# Recognizing ThiS with a minibinder

The target is the thiamine biosynthesis protein ThiS, from Pseudomonadota.

Target sequence: MANVVCAQRLGDVGPLEPATYRGETVRDVLDAAAVDYPRLKNYVLDDQGRVRKHVAIFVGGSMQPRETVLDTVLGDADDLYIMQALSGG

Starting binder sequence: MSIKERLAIEAKKRMKKFDKRIKKKGLNSDPLDVLVMILEKAVKNPKATEKDFKDILKSLEEIEKMV

Backbone model:
């Protein structure tokens, strides 16, 4: 089980306060959270099911590569942080 | 001081310096704000390990490269 928290800029997309969901992987937990937050998956994933480049995801204190994060196995009490990535013009 | 304390002090110094860079460039501070919160939790957690602090520093280096 993992806590899902979105950063403040994503307040209309996902939980701003920790919300606990069941799942073995980041993908499973994201799917579970999307039931409560139906806009979450469209924000995070493109049409091919890949994490969009403007999205950053932390598992605990470790920023995860976009290419592999969905298959990352979550341990008990892991925190999953979802946010807009640093991108400037 | 302990290794964990030294790493936490280093992280705080680098985060403060990086925050100035982000503000100067008008960039989104959410990734740094999240790392600051994670560090504060780790400092207060007696079960936090040296690896936890090293992971935070590595993540900070990664977001610094984006700027």
């Amino acid at each position: 089980m993992a806590n899902v928290v979105c950063a403040q800029r994503l307040g209309d997309v996902g939980p701003l306060e920790p919300a606990t969901y069941r799942g073995e992987t980041v993908r499973d937990v994201l799917d579970a959270a999307a039931v409560d937050y139906p806009r979450l998956k469209n924000y995070v994933l493109d049409d091919q099911g890949r994490v969009r480049k403007h999205v950053a995801i932390f598992v605990g204190g470790s920023m995860q590569p976009r290419e592999t994060v969905l298959d990352t196995v979550l341990g008990d009490a892991d925190d999953l942080y979802i946010m807009q990535a640093l991108s400037g013009g | 001081m302990s290794i964990k304390e030294r790493l936490a002090i280093e992280a705080k110094k680098r985060m403060k310096k990086f925050d100035k860079r982000i503000k100067k460039k008008g960039l989104n501070s959410d990734p740094l704000d999240v790392l600051v919160m994670i560090l504060e939790k780790a400092v207060k957690n007696p079960k936090a390990t040296e690896k936890d602090f090293k992971d935070i520093l590595k993540s900070l280096e990664e977001i610094e490269k984006m700027v």

Nothing here has been assayed: every structure and every effect on binding is a model's prediction.

## Round 1: leucine 27 to glutamate

Mutating leucine 27 to glutamate leaves the design a stronger predicted binder. In its binder loop, Leu27 only grazes the target's Ser87. Glu27 packs against the target's Leu86 and hydrogen-bonds to both the backbone and the side chain of Ser87. The gain likely comes from the carboxylate, which offers this target loop acceptors that leucine lacks. This design becomes the incumbent.

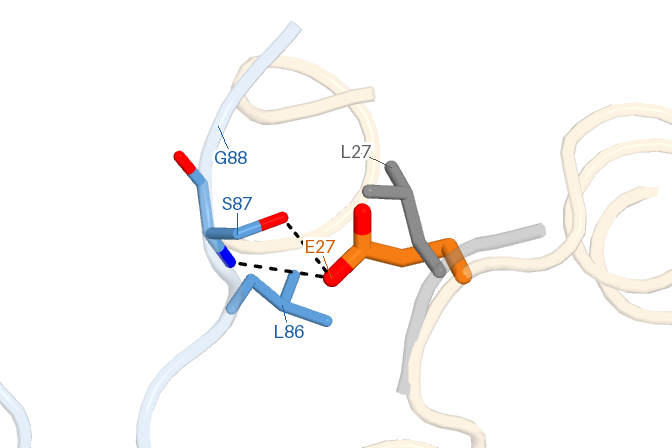
Leucine 27 (gray) to glutamate (orange), with the target's Leu86, Ser87 and Gly88 in blue. Only one of the repeated predictions is pictured each time, with dashes for its possible hydrogen bonds; the text goes by what most predictions agree on, which may be fewer bonds.

## Round 2: isoleucine 38 to histidine

If isoleucine 38 is mutated to histidine, the binder is predicted to hold the target far less strongly. Ile38, in helix 2, rests on the target's Gly60, Gly61 and Tyr81, and histidine keeps those partners. Nearby binder residues gain some packing, while the binder's Asp30 loses its hydrogen bond to the backbone of the target's Arg9. A flat, polar ring may suit this surface less well than branched hydrocarbon does. Ile38 stays.

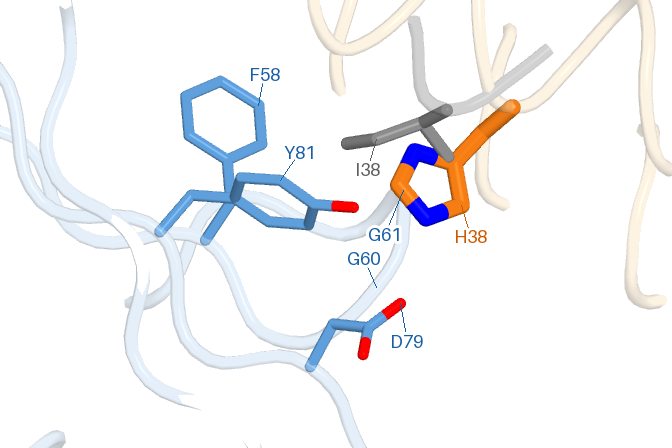
Isoleucine 38 to histidine, beside the target's Gly60, Gly61 and Tyr81.

## Round 3: glutamate 27 to leucine, aspartate 55 to lysine

With glutamate 27 changed to leucine and aspartate 55 to lysine, predicted affinity decreases sharply. The model cannot place this variant reliably on the target. The reversion removes the binder carboxylate that bonds to the target's Ser87, while Lys55 reverses a charge in helix 3, where Asp55 brushes the target's Gly61. Both may contribute, and neither is kept.

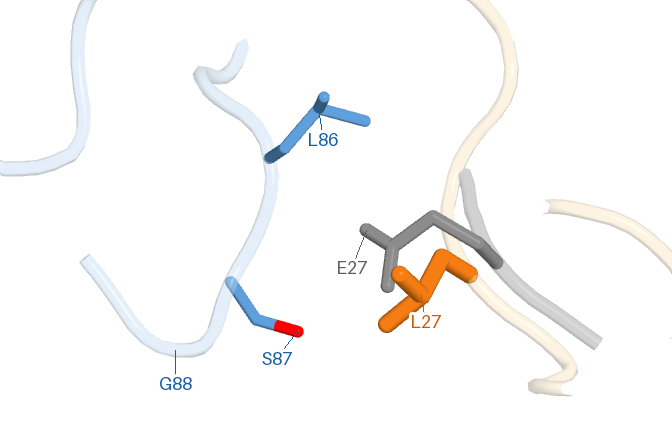
Glutamate 27 to leucine, near the target's Leu86, Ser87 and Gly88.

## Round 4: glutamate 27 to leucine, aspartate 30 to tyrosine

Mutating glutamate 27 to leucine and aspartate 30 to tyrosine is a large loss for predicted binding. No dependable arrangement of the complex emerges. In the incumbent, Asp30 of helix 2 lies against the target's Ala7 and Arg9 and hydrogen-bonds to the Arg9 backbone. A bulky tyrosine may be unable to do the same, although the loss of the binder's Glu27 clouds its share of the effect. The incumbent stands.

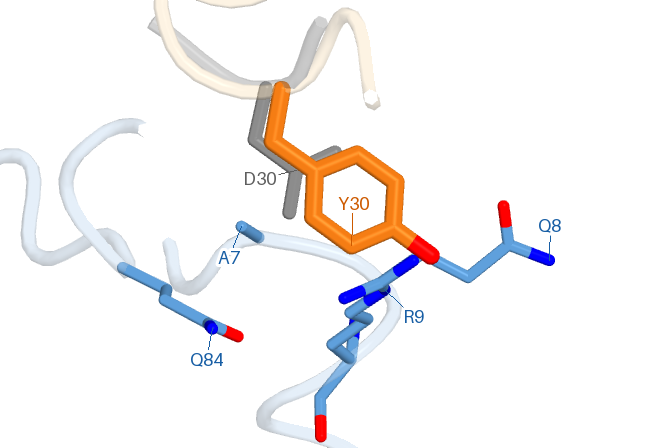
Aspartate 30 to tyrosine, with the target's Ala7, Gln8, Arg9 and Gln84.

## Round 5: asparagine 28 to histidine

Should the binder carry asparagine 28 to histidine, its computed affinity will fall steeply. The binder's loop residue Asn28 bridges separate stretches of the target, hydrogen-bonding to Arg9, against which it also packs, and to the backbone of Gln84. The variant's placement is too uncertain to read contacts from. Histidine can also donate and accept hydrogen bonds, so the size and geometry of the amide may be what matters. Asn28 is retained.

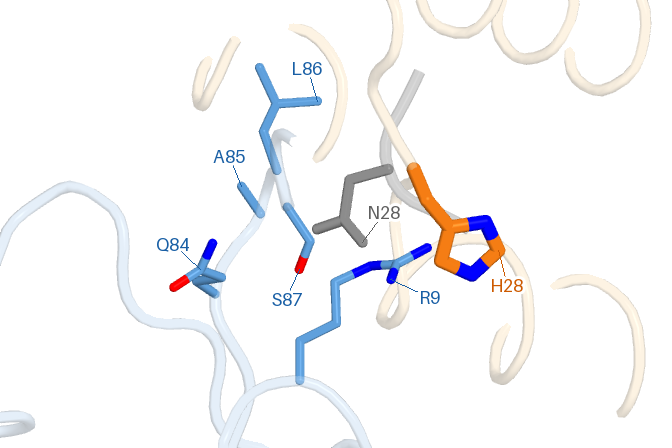
Asparagine 28 to histidine, near the target's Arg9 and Gln84 through Ser87.

## Round 6: asparagine 28 to tyrosine, lysine 41 to asparagine

Changing asparagine 28 to tyrosine and lysine 41 to asparagine leaves a much weaker predicted binder. The bridging amide is gone again, and so is the salt bridge that Lys41, in the incumbent's helix 2, forms with the target's Asp79. A short, neutral asparagine cannot replace that charge. The model settles on no trustworthy binding mode, and either mutation could be responsible. Both are discarded.

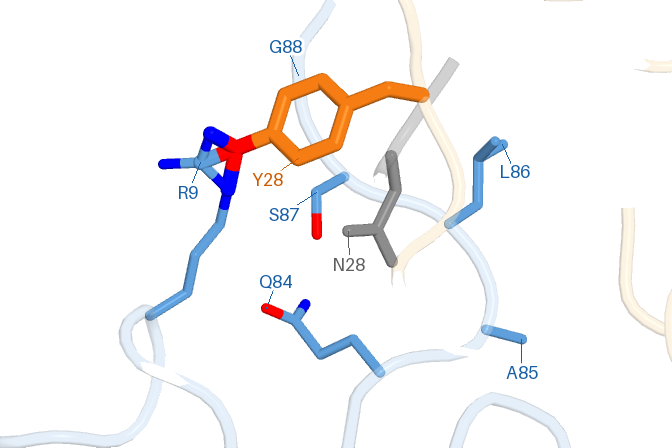
Asparagine 28 to tyrosine, near the target's Arg9 and Gln84 through Gly88.

## Round 7: methionine 66 to asparagine

If methionine 66 is mutated to asparagine, the design is expected to bind less strongly. Met66, late in helix 3, lies against the target's Met63 and Leu86. Asn66 keeps Leu86 and adds a backbone-to-backbone hydrogen bond with the target's Gly89, but loses Met63. The new bond apparently does not make up for a shorter, more polar side chain. The incumbent is unchanged.

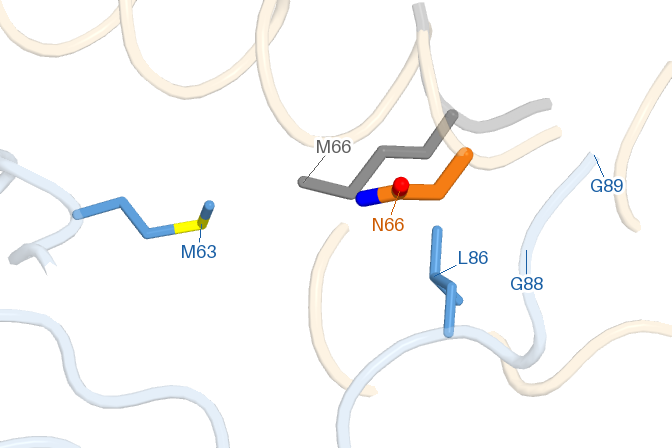
Methionine 66 to asparagine, with the target's Met63, Leu86, Gly88 and Gly89.

## Round 8: glutamate 62 to glutamine, methionine 66 to glutamine

With glutamate 62 changed to glutamine and methionine 66 to glutamine, modelled affinity increases. Both sit in helix 3. Gln62 leans on the target's Met63 as glutamate did, but without the negative charge, while Gln66 keeps the target's Leu86 and gives up Met63. The contacts do not explain the gain, and neither mutation can be credited alone. Both enter the incumbent.

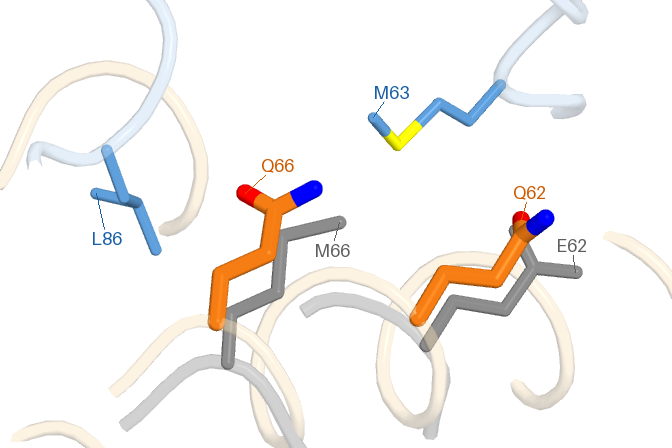
Glutamate 62 to glutamine and methionine 66 to glutamine, beside the target's Met63 and Leu86.

## Round 9: lysine 41 to arginine, glutamine 66 to leucine

Mutating lysine 41 to arginine and glutamine 66 to leucine is a loss for predicted binding. Arg41 keeps the positive charge, yet trades the salt bridge with the target's Asp79 for a hydrogen bond to its Tyr81. Leu66 meets the target's Leu86 as glutamine did, and the binder's Ile63 now packs there too. The broken ion pair is a plausible cause, though it is not isolated here. Neither mutation is kept.

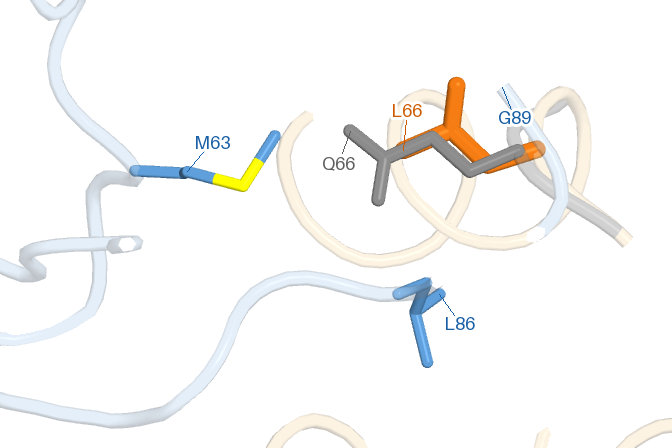
Glutamine 66 to leucine, with the target's Met63, Leu86 and Gly89.

## Round 10: isoleucine 63 to tyrosine

Should the binder carry isoleucine 63 to tyrosine, its predicted affinity will drop sharply. From helix 3, Ile63 only skims a nonpolar patch made of the target's Phe58, Met63 and Leu86. With tyrosine, the model finds no convincing way to seat the binder. The rigid ring and its hydroxyl may be too large or too polar for the space. The incumbent stands.

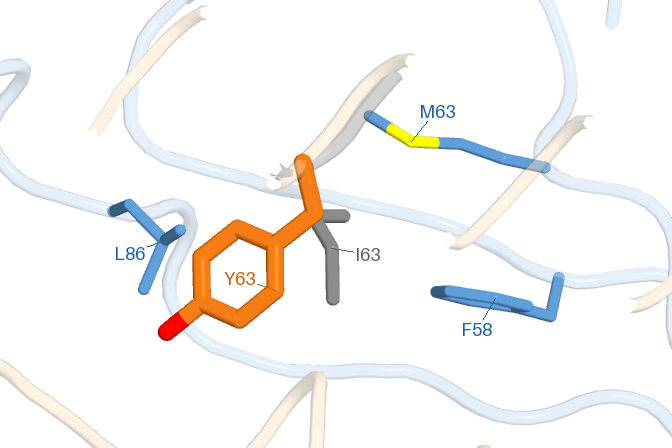
Isoleucine 63 to tyrosine, overlaid on the earlier design's pose, with the target's Phe58, Met63 and Leu86.

## Round 11: lysine 41 to histidine

Changing lysine 41 to histidine leaves a far weaker binder in the model. Shorter and mostly uncharged, His41 loses the salt bridge to the target's Asp79 and scarcely reaches its Tyr81. Elsewhere, the binder's Ile38 gains contact with the target's Phe58, and the binder's Asp30 loses a hydrogen bond to the target's Gln8 backbone. This single mutation strengthens the inference that the ion pair matters. Lys41 stays.

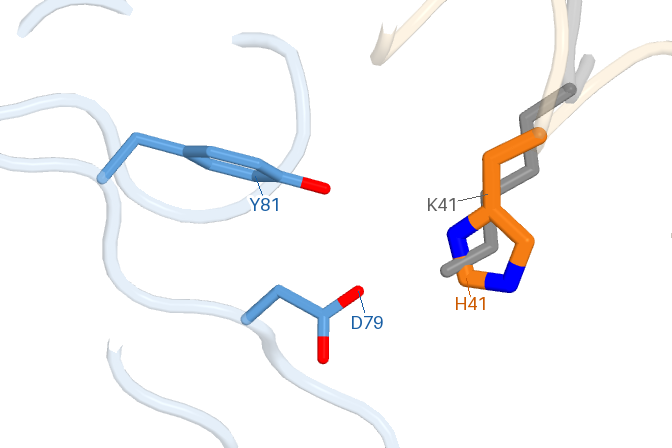
Lysine 41 to histidine, beside the target's Asp79 and Tyr81.

## Round 12: aspartate 30 to glutamine

If aspartate 30 is mutated to glutamine, the design is predicted to bind much less strongly. Asp30 nestles against the target's Ala7, Gln8 and Arg9, hydrogen-bonding to the Gln8 and Arg9 backbone. Gln30 keeps only Ala7 and bonds to the target's Gln84 backbone instead, while the binder's Asn28 loses its hold on both Arg9 and Gln84. A short carboxylate suits a loop's backbone NH groups; the longer amide seems to disrupt its neighbor as well as its own site. Asp30 is retained.

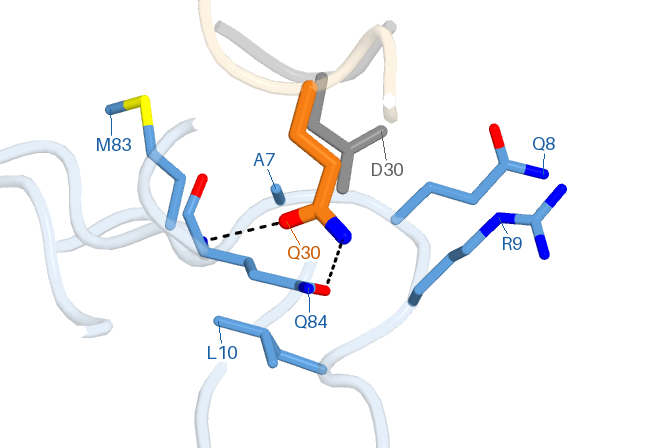
Aspartate 30 to glutamine, with the target's Ala7 through Leu10, Met83 and Gln84.

## Round 13: methionine 37 to leucine

With methionine 37 changed to leucine, predicted affinity stays about the same. Met37, in helix 2, rests against the target's Tyr81, whereas Leu37 has no persistent partner on the target. The methionine contact therefore appears dispensable. With no clear gain, the incumbent remains.

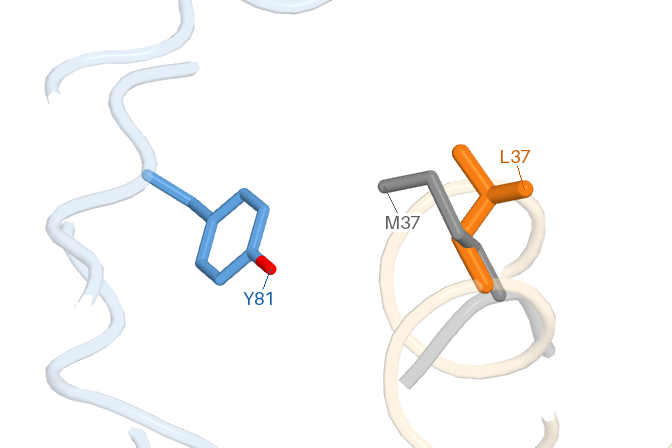
Methionine 37 to leucine, near the target's Tyr81.

## Round 14: methionine 37 to alanine

Mutating methionine 37 to alanine is a gain for predicted binding. Like leucine, alanine gives up the target's Tyr81 and makes no lasting contact in its place, so contacts do not account for the difference. Its small size or its strong preference for helices may help. Ala37 joins the incumbent.

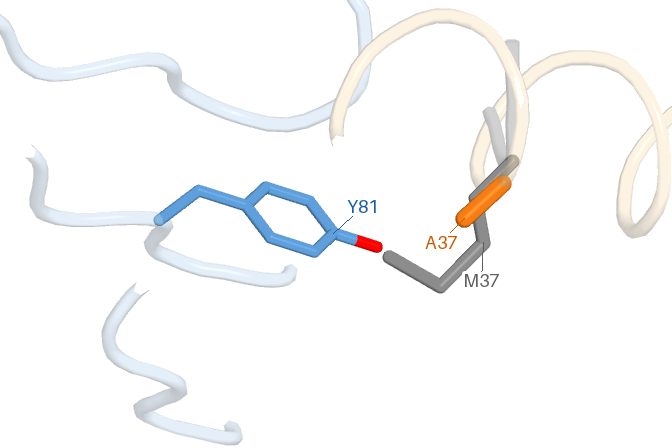
Methionine 37 to alanine, near the target's Tyr81.

## Round 15: isoleucine 38 to alanine

Should the binder carry isoleucine 38 to alanine, its expected affinity will fall. Where isoleucine covers the target's Gly60, Gly61 and Tyr81, alanine hardly reaches Gly61. The binder's Asp30 also rearranges, exchanging its hydrogen bonds to the target's backbone for a salt bridge with Arg9 and packing against Met83. Glycines offer no side chain, so the binder probably has to supply the bulk here. Ile38 stays.

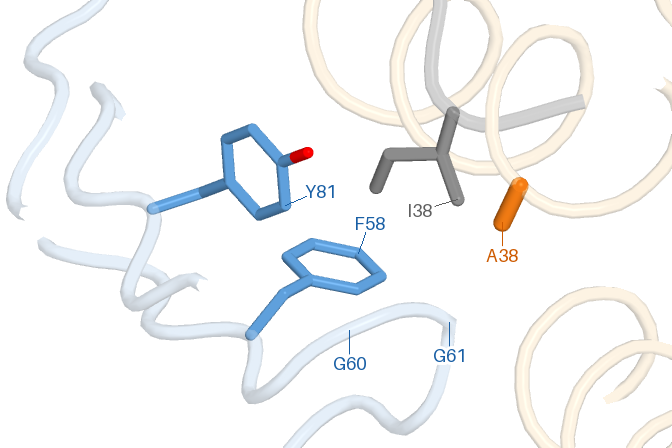
Isoleucine 38 to alanine, with the target's Phe58, Gly60, Gly61 and Tyr81.

## Round 16: isoleucine 63 to leucine

Changing isoleucine 63 to leucine leaves a stronger predicted binder. Leu63 packs against the target's Met63 and Leu86, which isoleucine only brushes, although the binder's Ser59 loses its packing on the target's Phe58. The side chains are isomers, so the benefit likely lies in shape: branching farther from the backbone may bring the methyl groups within reach of the patch. Leu63 is carried forward.

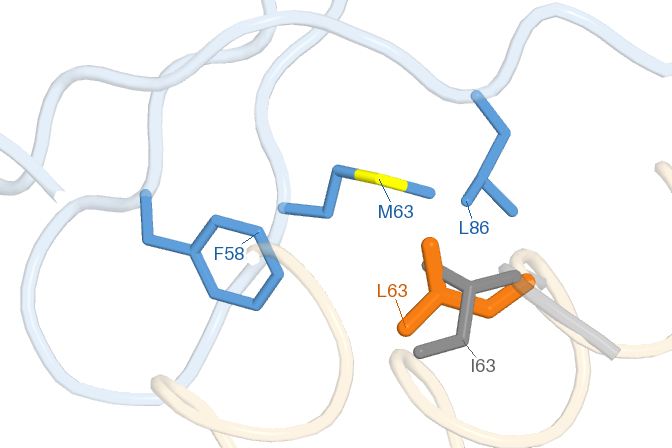
Isoleucine 63 to leucine, beside the target's Phe58, Met63 and Leu86.

## Round 17: proline 31 to isoleucine, glutamine 66 to valine

If proline 31 is mutated to isoleucine and glutamine 66 to valine, the design is predicted to bind far less strongly. Ile31, early in helix 2, keeps proline's contacts with the target's Met83 and Leu86 and adds Phe58, while Val66 only grazes the target's Leu86 and Gly88. The binder's Asp30 gains a salt bridge with the target's Arg9, but the binder's Asn28 loses its bond to the target's Gln84 backbone. Proline may brace the preceding loop, or valine may be too short; the effects cannot be separated. The incumbent stands.

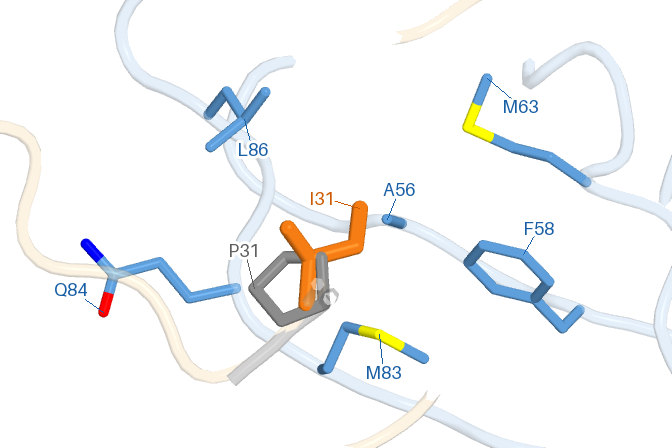
Proline 31 to isoleucine, with the target's Phe58, Met83, Gln84 and Leu86.

## What ThiS asks of a binder

The best design is the incumbent from round 16, carrying Glu27, Ala37, Gln62, Leu63 and Gln66. It is predicted to bind far better than the starting design, and its interface is modelled with confidence.

Final binder sequence: MSIKERLAIEAKKRMKKFDKRIKKKGENSDPLDVLVAILEKAVKNPKATEKDFKDILKSLEQLEKQV

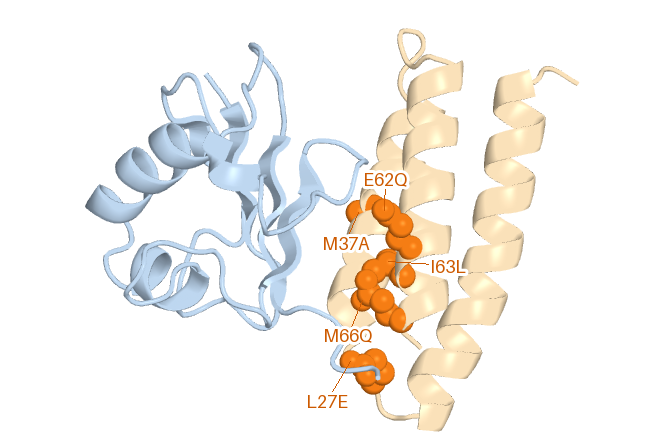
The final complex, with the target in pale blue, the binder in pale orange and the side chains that differ from the start as orange spheres.

The predictions favor closely fitted polar side chains facing the target's loops. On the binder, these are glutamate at 27 for the target's Ser87 and Gly88, asparagine at 28 to bridge its Arg9 and Gln84, and aspartate at 30 for its Gln8 and Arg9 backbone. Lysine at binder position 41 pairs with the target's Asp79.

They also favor nonpolar side chains of moderate size. The binder's Pro31, Val34, Leu35 and Ile38 cover the target's Phe58, Gly61, Tyr81, Met83 and Leu86, and leucine at binder position 63 reaches the target's Met63 and Leu86. The binder's Ser59 bonds to the target's Gly61 and Met63 backbone, though it, like positions 34 and 35, is never varied. Alanine is preferred at binder position 37, and the glutamines at 62 and 66 are supported only as a pair.

The predictions disfavor histidine at binder positions 28, 38 and 41, tyrosine at 63, glutamine at 30, alanine at 38 and asparagine at 66. Several disfavored variants gain packing while losing hydrogen bonds to the target's backbone or the salt bridge with its Asp79, which suggests protecting those polar anchors before adding contact.